# Point mutations in a minibinder against a SnoaL-like protein

The target is a SnoaL-like domain-containing protein from Streptosporangiales.

Target sequence: MDHQELADRSEITGLLARYTHAIDSGQWDLLDEVFSEDAVIDYSSSGGITGTRDEVKAWLAEVLVHWPARLHLIGAARIDFQDGEARVSAPFTDTLAPTREMVAAGTEGFLHGGGYYHHRLRRTPDGWRSVELVEEQTWRTVS

Starting binder sequence: MDIEEAKELVEKVVEKMKEKGMPPKAIEFMKESLIFALARGEYEDDPDEIFERIEKFYKKYYEK

A model of the two together, with the target as the first chain:
């Protein structure tokens, strides 16, 4: 593995972390440092939308208000480089939850699930960006 | 309302979503969101009004 590929793998790992931080903290504009403006994001496997970056940002902001405590964990990703692009397959698990205060008051309605995030990434002047995300949710449970 | 009342009300809204032809995975996701929101008192308890909100949301984001 040459030094450029190692650096690229490190940057891509950082991109996956920015994604989870943006979602879990509700900082939707941080997704601009994950996705290109023309990216297509497909959440249909979990019942979400397929849309552009900005359409998905608006949808996430509206739907995720129902679960104010969120945590996405992304595991070790497979990253394959070809023709100046990178293709990523990253396992994930996530929990969408009420706050501690709401749980203490008897609120239910946790969503817990997992699957894979499949990305196509391209190098830009500002670093790597995802131009396509397909979520493959393989399981979900409500508790 | 309590969570069991919310579940019962949401089932009425789910039947309207099915009649409208919404995809099963979208219905499943919205059902889970609705139960939580109703239990917190965020919506009226009229299933027709809830469905109108759901249909507007669906048109905005799921239909292009």
């Amino acid at each position: 593995m040459d030094h450029q590929e190692l650096a690229d793998r490190s940057e891509i790992t950082g991109l996956l972390a920015r994604y989870t931080h943006a979602i879990d903290s509700g900082q939707w504009d941080l997704l601009d440092e994950v996705f290109s403006e023309d990216a297509v994001i497909d959440y249909s496997s979990s019942g979400g939308i397929t849309g552009t970056r900005d359409e998905v940002k608006a949808w996430l902001a509206e739907v995720l208000v129902h679960w104010p405590a969120r945590l996405h964990l992304i595991g070790a990703a497979r990253i394959d480089f070809q023709d100046g692009e990178a293709r990523v397959s990253a396992p994930f698990t996530d929990t969408l939850a009420p706050t501690r205060e709401m749980v203490a008051a008897g609120t239910e309605g946790f969503l817990h699930g997992g699957g894979y995030y499949h990305h196509r990434l391209r190098r830009t002047p500002d670093g790597w960006r995802s131009v396509e995300l397909v979520e493959e949710q393989t399981w979900r449970t409500v508790s | 309302m309590d969570i069991e009342e919310a579940k019962e009300l949401v089932e009425k809204v789910v039947e309207k979503m099915k009649e409208k032809g919404m995809p099963p995975k979208a219905i499943e996701f919205m059902k889970e969101s609705l139960i939580f929101a109703l239990a917190r008192g965020e919506y009226e308890d009229d299933p027709d009004e809830i469905f109108e909100r759901i249909e507007k949301f669906y048109k905005k984001y799921y239909e292009k």

All structures and effects on binding described here come from computation, not experiment.

Design 1. Y61H changes a tyrosine in binder helix 3 that lies against target Ala58, Trp59 and Glu62 and hydrogen-bonds to Glu62. The mutation is predicted to be neutral, and the starting design remains the incumbent. His61 keeps the hydrogen bond and the packing against Ala58 and Trp59, which suggests that a smaller polar ring can do much the same job.

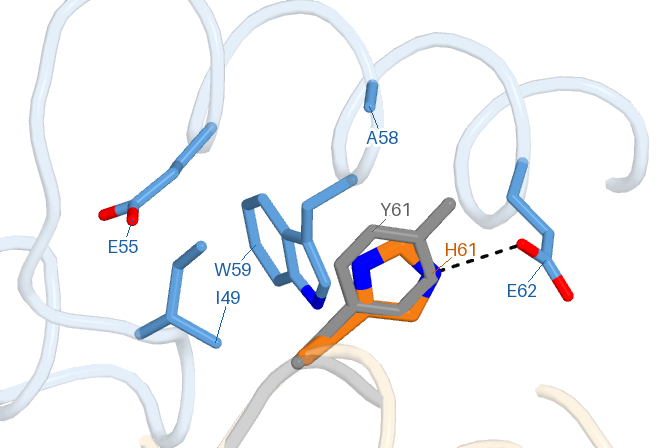
Y61H near target Ala58, Trp59 and Glu62, with the old side chain in gray, the new one in orange and target residues in blue. In every panel, a dashed line is a polar contact in that particular model; the text counts only contacts that most of the models share.

Design 2. A26G/K64Y alters binder Ala26 in helix 2, which grazes target Gly47, and the terminal Lys64, which has no lasting target contact. The modelled interface deteriorates sharply, and the pair is dropped. The binder can no longer be placed reliably. Glycine may loosen the helix, but the two effects cannot be separated.

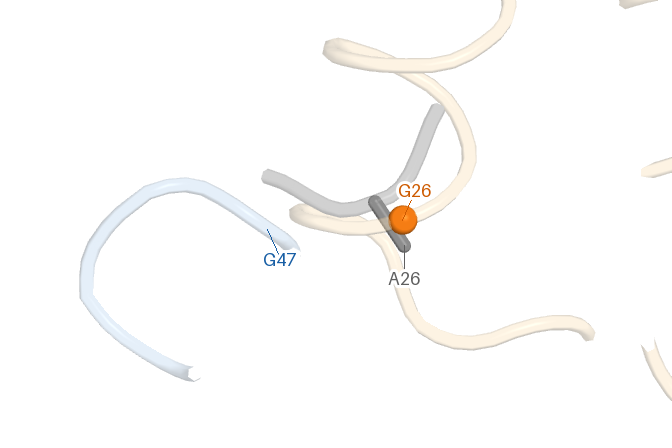
A26G beside target Gly47.

Design 3. E42R reverses the charge of a binder loop residue that only brushes target His66. This is expected to reduce affinity, so Glu42 stays. Arg42 makes equally marginal contact with His66, leaving the loss unexplained by the contacts.

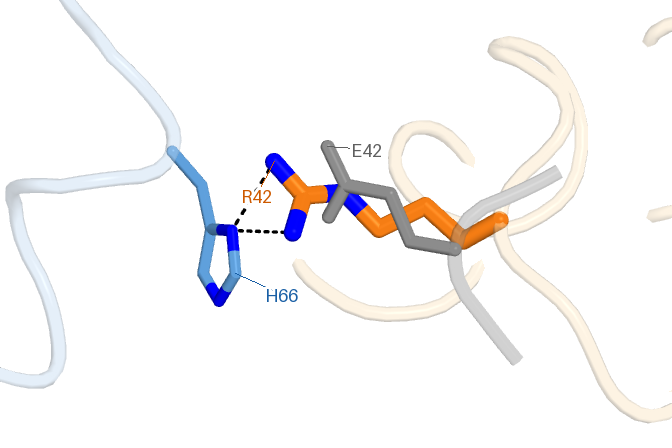
E42R beside target His66.

Design 4. F29A/F36Y changes both phenylalanines of binder helix 2. Phe29 rests on target Gly47, Trp59, Val63 and Trp67, and Phe36 on target His66, Pro98, Met102 and Thr107. The design is far inferior by the score and is discarded. No dependable binding geometry emerges. Removing a large ring from a hydrophobic patch is a plausible cause, though this pair does not isolate it.

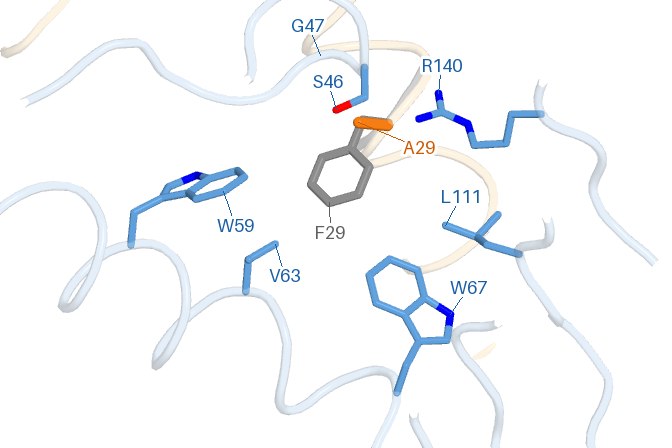
F29A overlaid on the incumbent's pose, among target Gly47, Trp59, Val63 and Trp67.

Design 5. Y62T replaces a tyrosine in binder helix 3 that hydrogen-bonds to the backbone of target Gly47 and covers target Gly48 and Ile49. The modelled interaction gets much weaker, and Tyr62 is retained. Thr62 makes no stable target contact, the binder shifts, and the salt bridge from binder Lys60 to target Glu62 disappears. Threonine is probably too short to reach this glycine-rich loop, whose exposed backbone suits a flat ring bearing a hydroxyl.

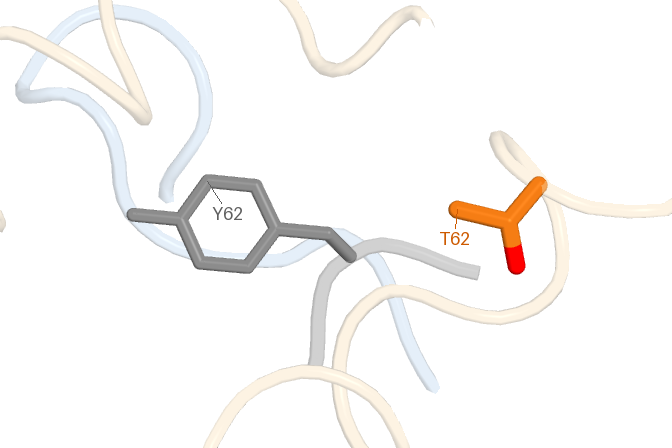
Y62T with the old binder overlaid on the new pose and no target residue near enough to draw.

Design 6. E42V puts a small hydrophobic side chain in place of the binder loop glutamate that skims target His66. The change is predicted to be deleterious and is not kept. Val42 does pack against His66, and binder Arg53 takes over from Lys60 in pairing with target Glu62, but binder Glu32 loses contact with target Leu111. The local gain apparently does not make for a better interface overall.

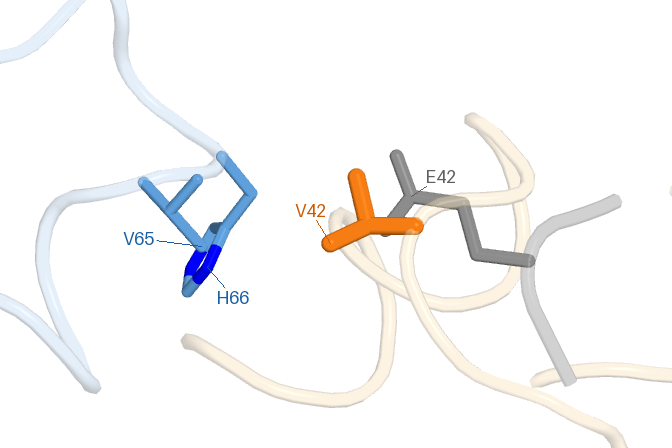
E42V near target Val65 and His66.

Design 7. S33T adds a methyl group to a serine in binder helix 2 that sits against target His66 and Trp67. The modelled interface improves, and this design becomes the incumbent. Thr33 keeps both contacts and gains a hydrogen bond to Trp67, perhaps because its branched side chain holds the hydroxyl in a favorable orientation. Elsewhere, binder Tyr43 meets target His66, binder Arg40 moves from target Met102 to Thr107, and binder Phe29 leaves target Trp67.

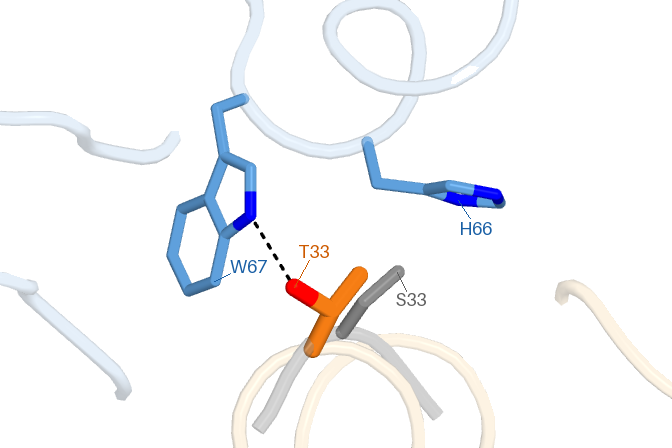
S33T beside target His66 and Trp67.

Design 8. R40N/Y62R replaces binder Arg40 in helix 2, which hydrogen-bonds to the target His66 backbone and touches Thr107, along with binder Tyr62 on the target loop from Gly47 to Ile49. The pair is inferior by the score and is set aside. In a shifted pose, Asn40 scarcely reaches target Met102 and Arg62 finds no steady partner. The loss of either backbone hydrogen bond could contribute.

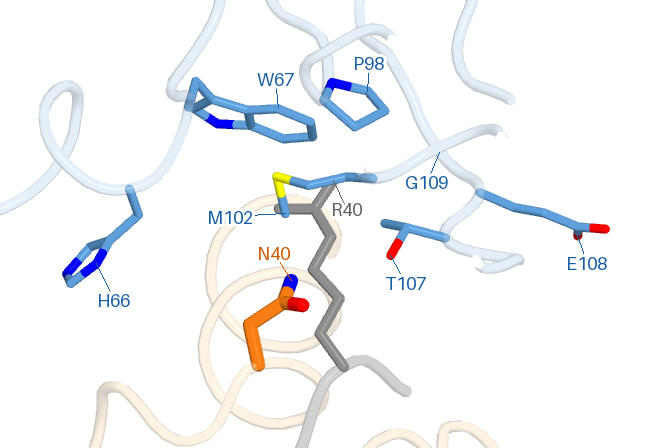
R40N near target His66, Pro98, Met102 and Thr107.

Design 9. F36Y adds a hydroxyl to binder Phe36, which in the incumbent contacts target Trp67, Glu108, Gly109 and Val142. Predicted affinity is essentially unchanged, so Phe36 stays. Tyr36 lies against target Pro98, Met102 and Gly109, suggesting that this loop-lined surface accepts either ring. That tolerance points to F29A as the likelier cause of the loss in design 4.

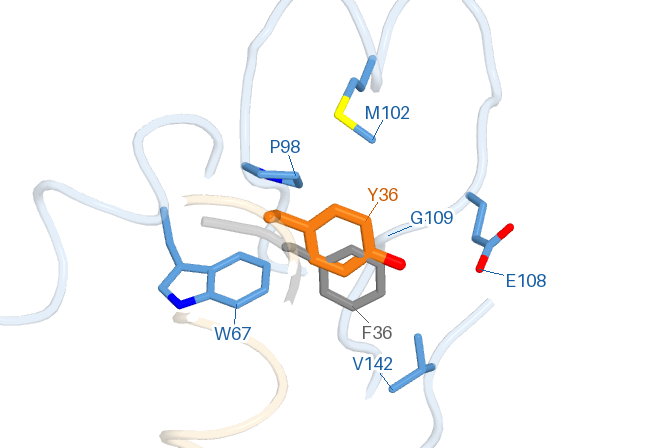
F36Y among target Trp67, Pro98, Met102, Glu108, Gly109 and Val142.

Design 10. F29D/Y61H puts an acid in place of binder Phe29, which contacts target Gly47, Trp59 and Val63, and again replaces binder Tyr61 on target Ala58, Trp59 and Glu62. The combination is predicted to be strongly deleterious and is rejected. It yields no trustworthy model of the complex. Since Y61H alone is neutral in design 1, the likely cause is a charge replacing a ring on a nonpolar surface.

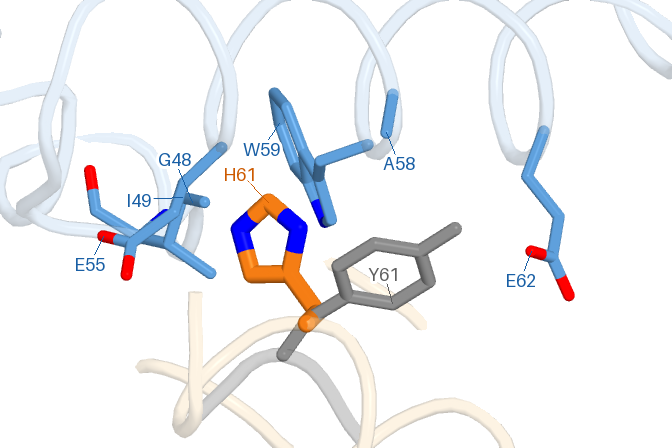
Y61H overlaid on the incumbent's pose, near target Ala58, Trp59 and Glu62.

Design 11. E42N/K60Y removes the charges of binder Glu42, now hydrogen-bonded to target His66, and binder Lys60 in helix 3, which forms a salt bridge with target Glu62. Expected affinity falls steeply, and the incumbent stands. The binder's placement becomes uncertain, so new contacts cannot be assigned. Either polar interaction, or both, may matter.

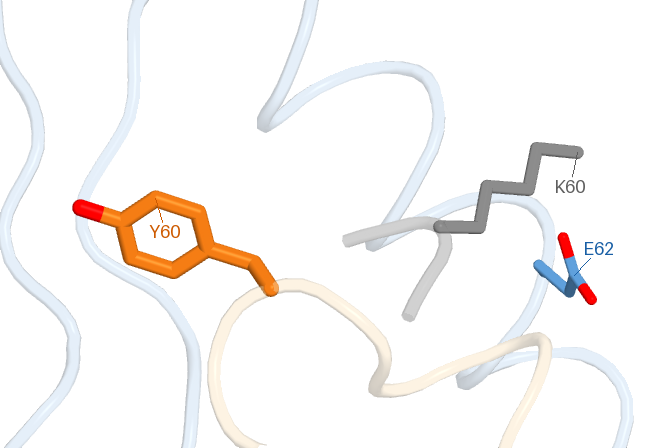
K60Y overlaid on the incumbent's pose, beside target Glu62.

Design 12. F29Y adds a hydroxyl to the binder ring that rests on target Gly47, Trp59 and Val63. The modelled interaction gets weaker, and phenylalanine is kept. Tyr29 touches target Val63 and Leu111 but leaves Gly47 and Trp59, while binder Thr33 stops packing against target Trp67. The site seems to accommodate a polar tip poorly, even on an aromatic ring.

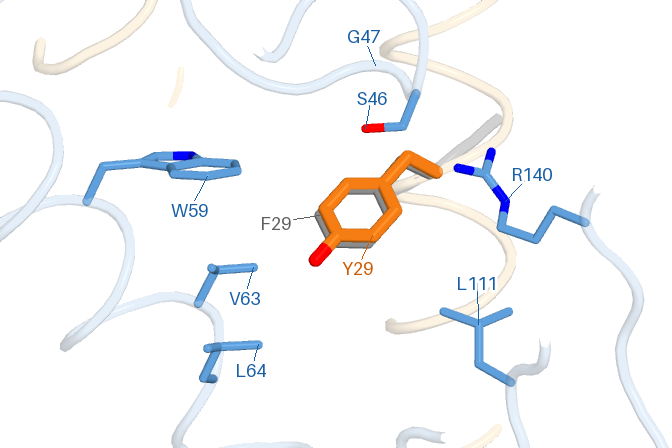
F29Y among target Gly47, Trp59, Val63 and Leu111.

Design 13. E42V returns, this time in the Thr33 background, where binder Glu42 hydrogen-bonds to target His66. The mutation is expected to reduce affinity and is dropped. Val42 has no persistent target contact. The missing hydrogen bond may contribute, but it cannot account for designs 3 and 6, where the incumbent lacks that bond. Glutamate may also suit the loop's shape or local charge.

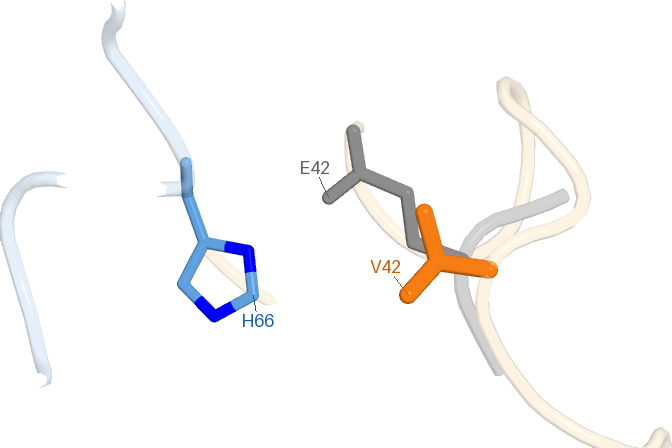
E42V beside target His66.

Design 14. E32N/F57W changes binder Glu32 in helix 2, which lies on target Leu111 and Val142 and forms a salt bridge with Arg140, and binder Phe57 in helix 3, which contacts target Trp59 and Glu62. The modelled interface deteriorates greatly, and neither mutation is adopted. Asn32 retains only Val142, whereas Trp57 keeps its neighbors and adds a hydrogen bond to Glu62. Shorter reach at position 32 or extra bulk at 57 could be responsible.

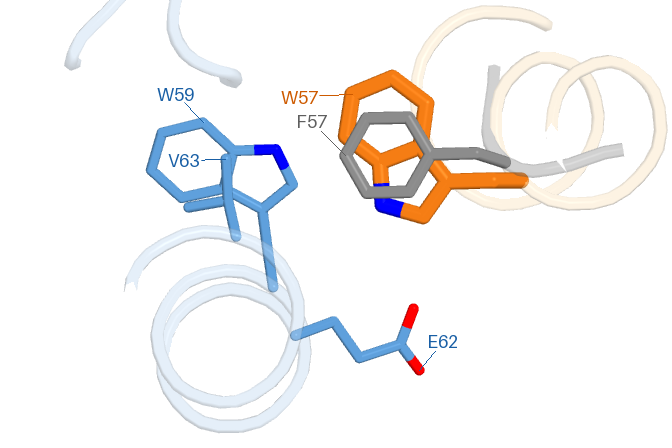
F57W near target Trp59, Glu62 and Val63.

Design 15. E32I/R40E makes binder position 32 hydrophobic where glutamate meets target Leu111, Arg140 and Val142, and reverses the charge of binder Arg40, which engages the target His66 backbone and Thr107. By the score, the design is inferior to the incumbent, which stays. Ile32 packs against target Trp67, Leu111 and Val142, while Glu40 only grazes target Thr99. Losing the arginine's contacts may outweigh the new packing, although this pair alone cannot show that.

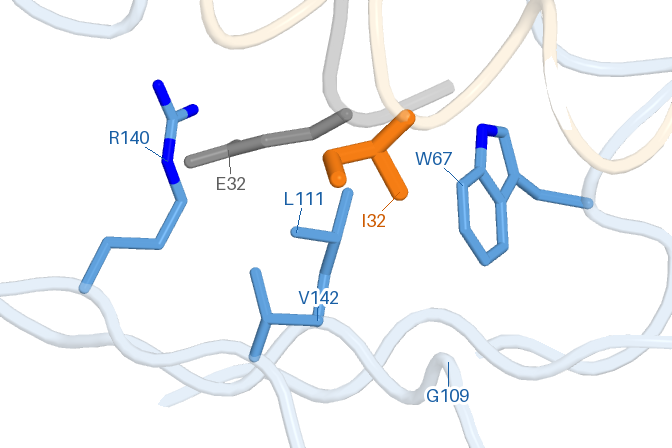
E32I among target Trp67, Leu111, Arg140 and Val142.

Design 16. E32I/Y61H replaces binder Glu32, on target Leu111, Arg140 and Val142, together with binder Tyr61, on target Ala58, Trp59 and Glu62. The pair is expected to enhance affinity, and both mutations join S33T in the new incumbent. Ile32 contacts target Trp67, Leu111 and Val142, and binder Glu28 takes over the salt bridge to Arg140. His61 keeps a hydrogen bond to target Glu62, binder Phe29 reaches target Leu111, and binder Tyr62 gains a hydrogen bond to target Trp59. Better hydrophobic packing at position 32 is a plausible reason, given that Y61H is neutral in design 1, but E32I is not tested alone.

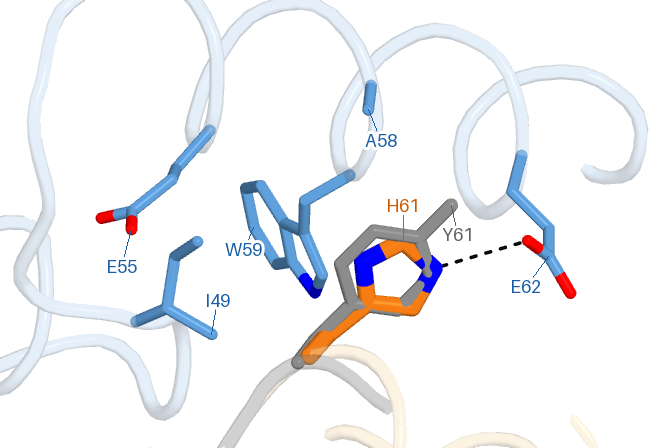
Y61H near target Ile49, Glu55, Ala58, Trp59 and Glu62.

Design 17. F29E/Y62S substitutes binder Phe29, now against target Gly47, Trp59, Val63, Leu111 and Arg140, and binder Tyr62, which links target Gly47, Gly48, Ile49 and Trp59. The modelled interaction gets far weaker, and the pair is discarded. No reliable pose is found. Both mutations probably contribute, since single replacements at these positions are also unfavorable in designs 5 and 12.

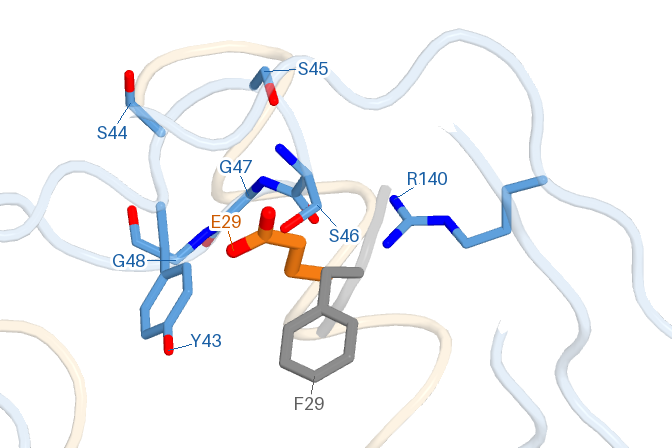
F29E overlaid on the incumbent's pose, near target Ser45, Ser46, Gly47 and Arg140.

Design 18. R40E alone reverses the charge of binder Arg40, which hydrogen-bonds to the target His66 backbone and lies along target Pro98 and Thr107. It is predicted to be deleterious, so arginine stays. Glu40 settles against target Thr99 and Met102 without the hydrogen bond. The site likely favors a long side chain able to donate to a backbone carbonyl, which also fits designs 8 and 15.

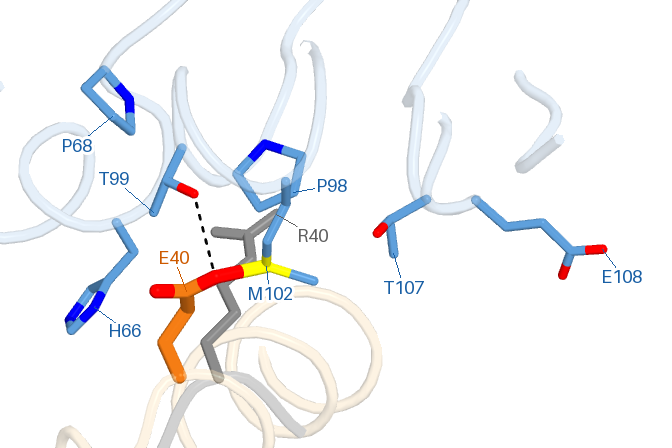
R40E among target His66, Pro98, Thr99, Met102 and Thr107.

Design 19. I3L exchanges an isoleucine in binder helix 1, in faint contact with target Glu108, for its isomer. The effect is predicted to be neutral, and the incumbent is unchanged. Leu3 is just as peripheral, which probably explains why the exchange matters so little.

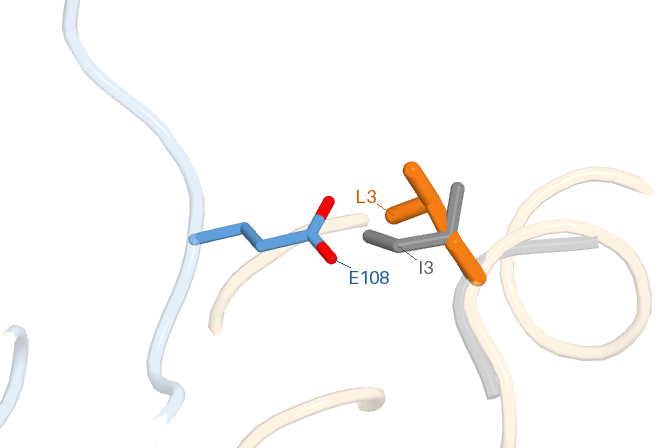
I3L beside target Glu108.

The best design overall is design 16, which carries E32I/S33T/Y61H. It is far superior to the starting design by the score, and its interface is predicted with confidence.

Final binder sequence: MDIEEAKELVEKVVEKMKEKGMPPKAIEFMKITLIFALARGEYEDDPDEIFERIEKFYKKHYEK

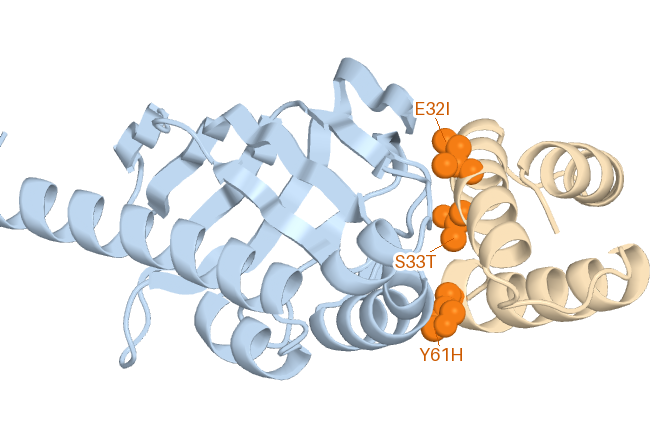
The final complex, with the target in pale blue, the binder in pale orange and side chains that differ from the start as orange spheres.

The predictions favor a binder whose helix 2 presents a largely hydrophobic face. Phe29 covers target Trp59, Val63 and Leu111, Ile32 meets target Trp67, Leu111 and Val142, and position 36 takes phenylalanine or tyrosine. Polar residues complete this face: binder Thr33 hydrogen-bonds to target Trp67, binder Glu28 pairs with target Arg140, and binder Arg40 and the loop residue Glu42 engage target His66.

On binder helix 3, the models favor Tyr62 against the target loop from Gly47 to Ile49, and a hydrogen-bonding ring, histidine or tyrosine, at position 61. Binder Phe57 and Lys60 also contact target Glu62, though neither is tested alone. The predictions argue against small, polar or acidic side chains at binder position 29, loss of the ring at 62, an acid at 40, and valine or arginine at 42.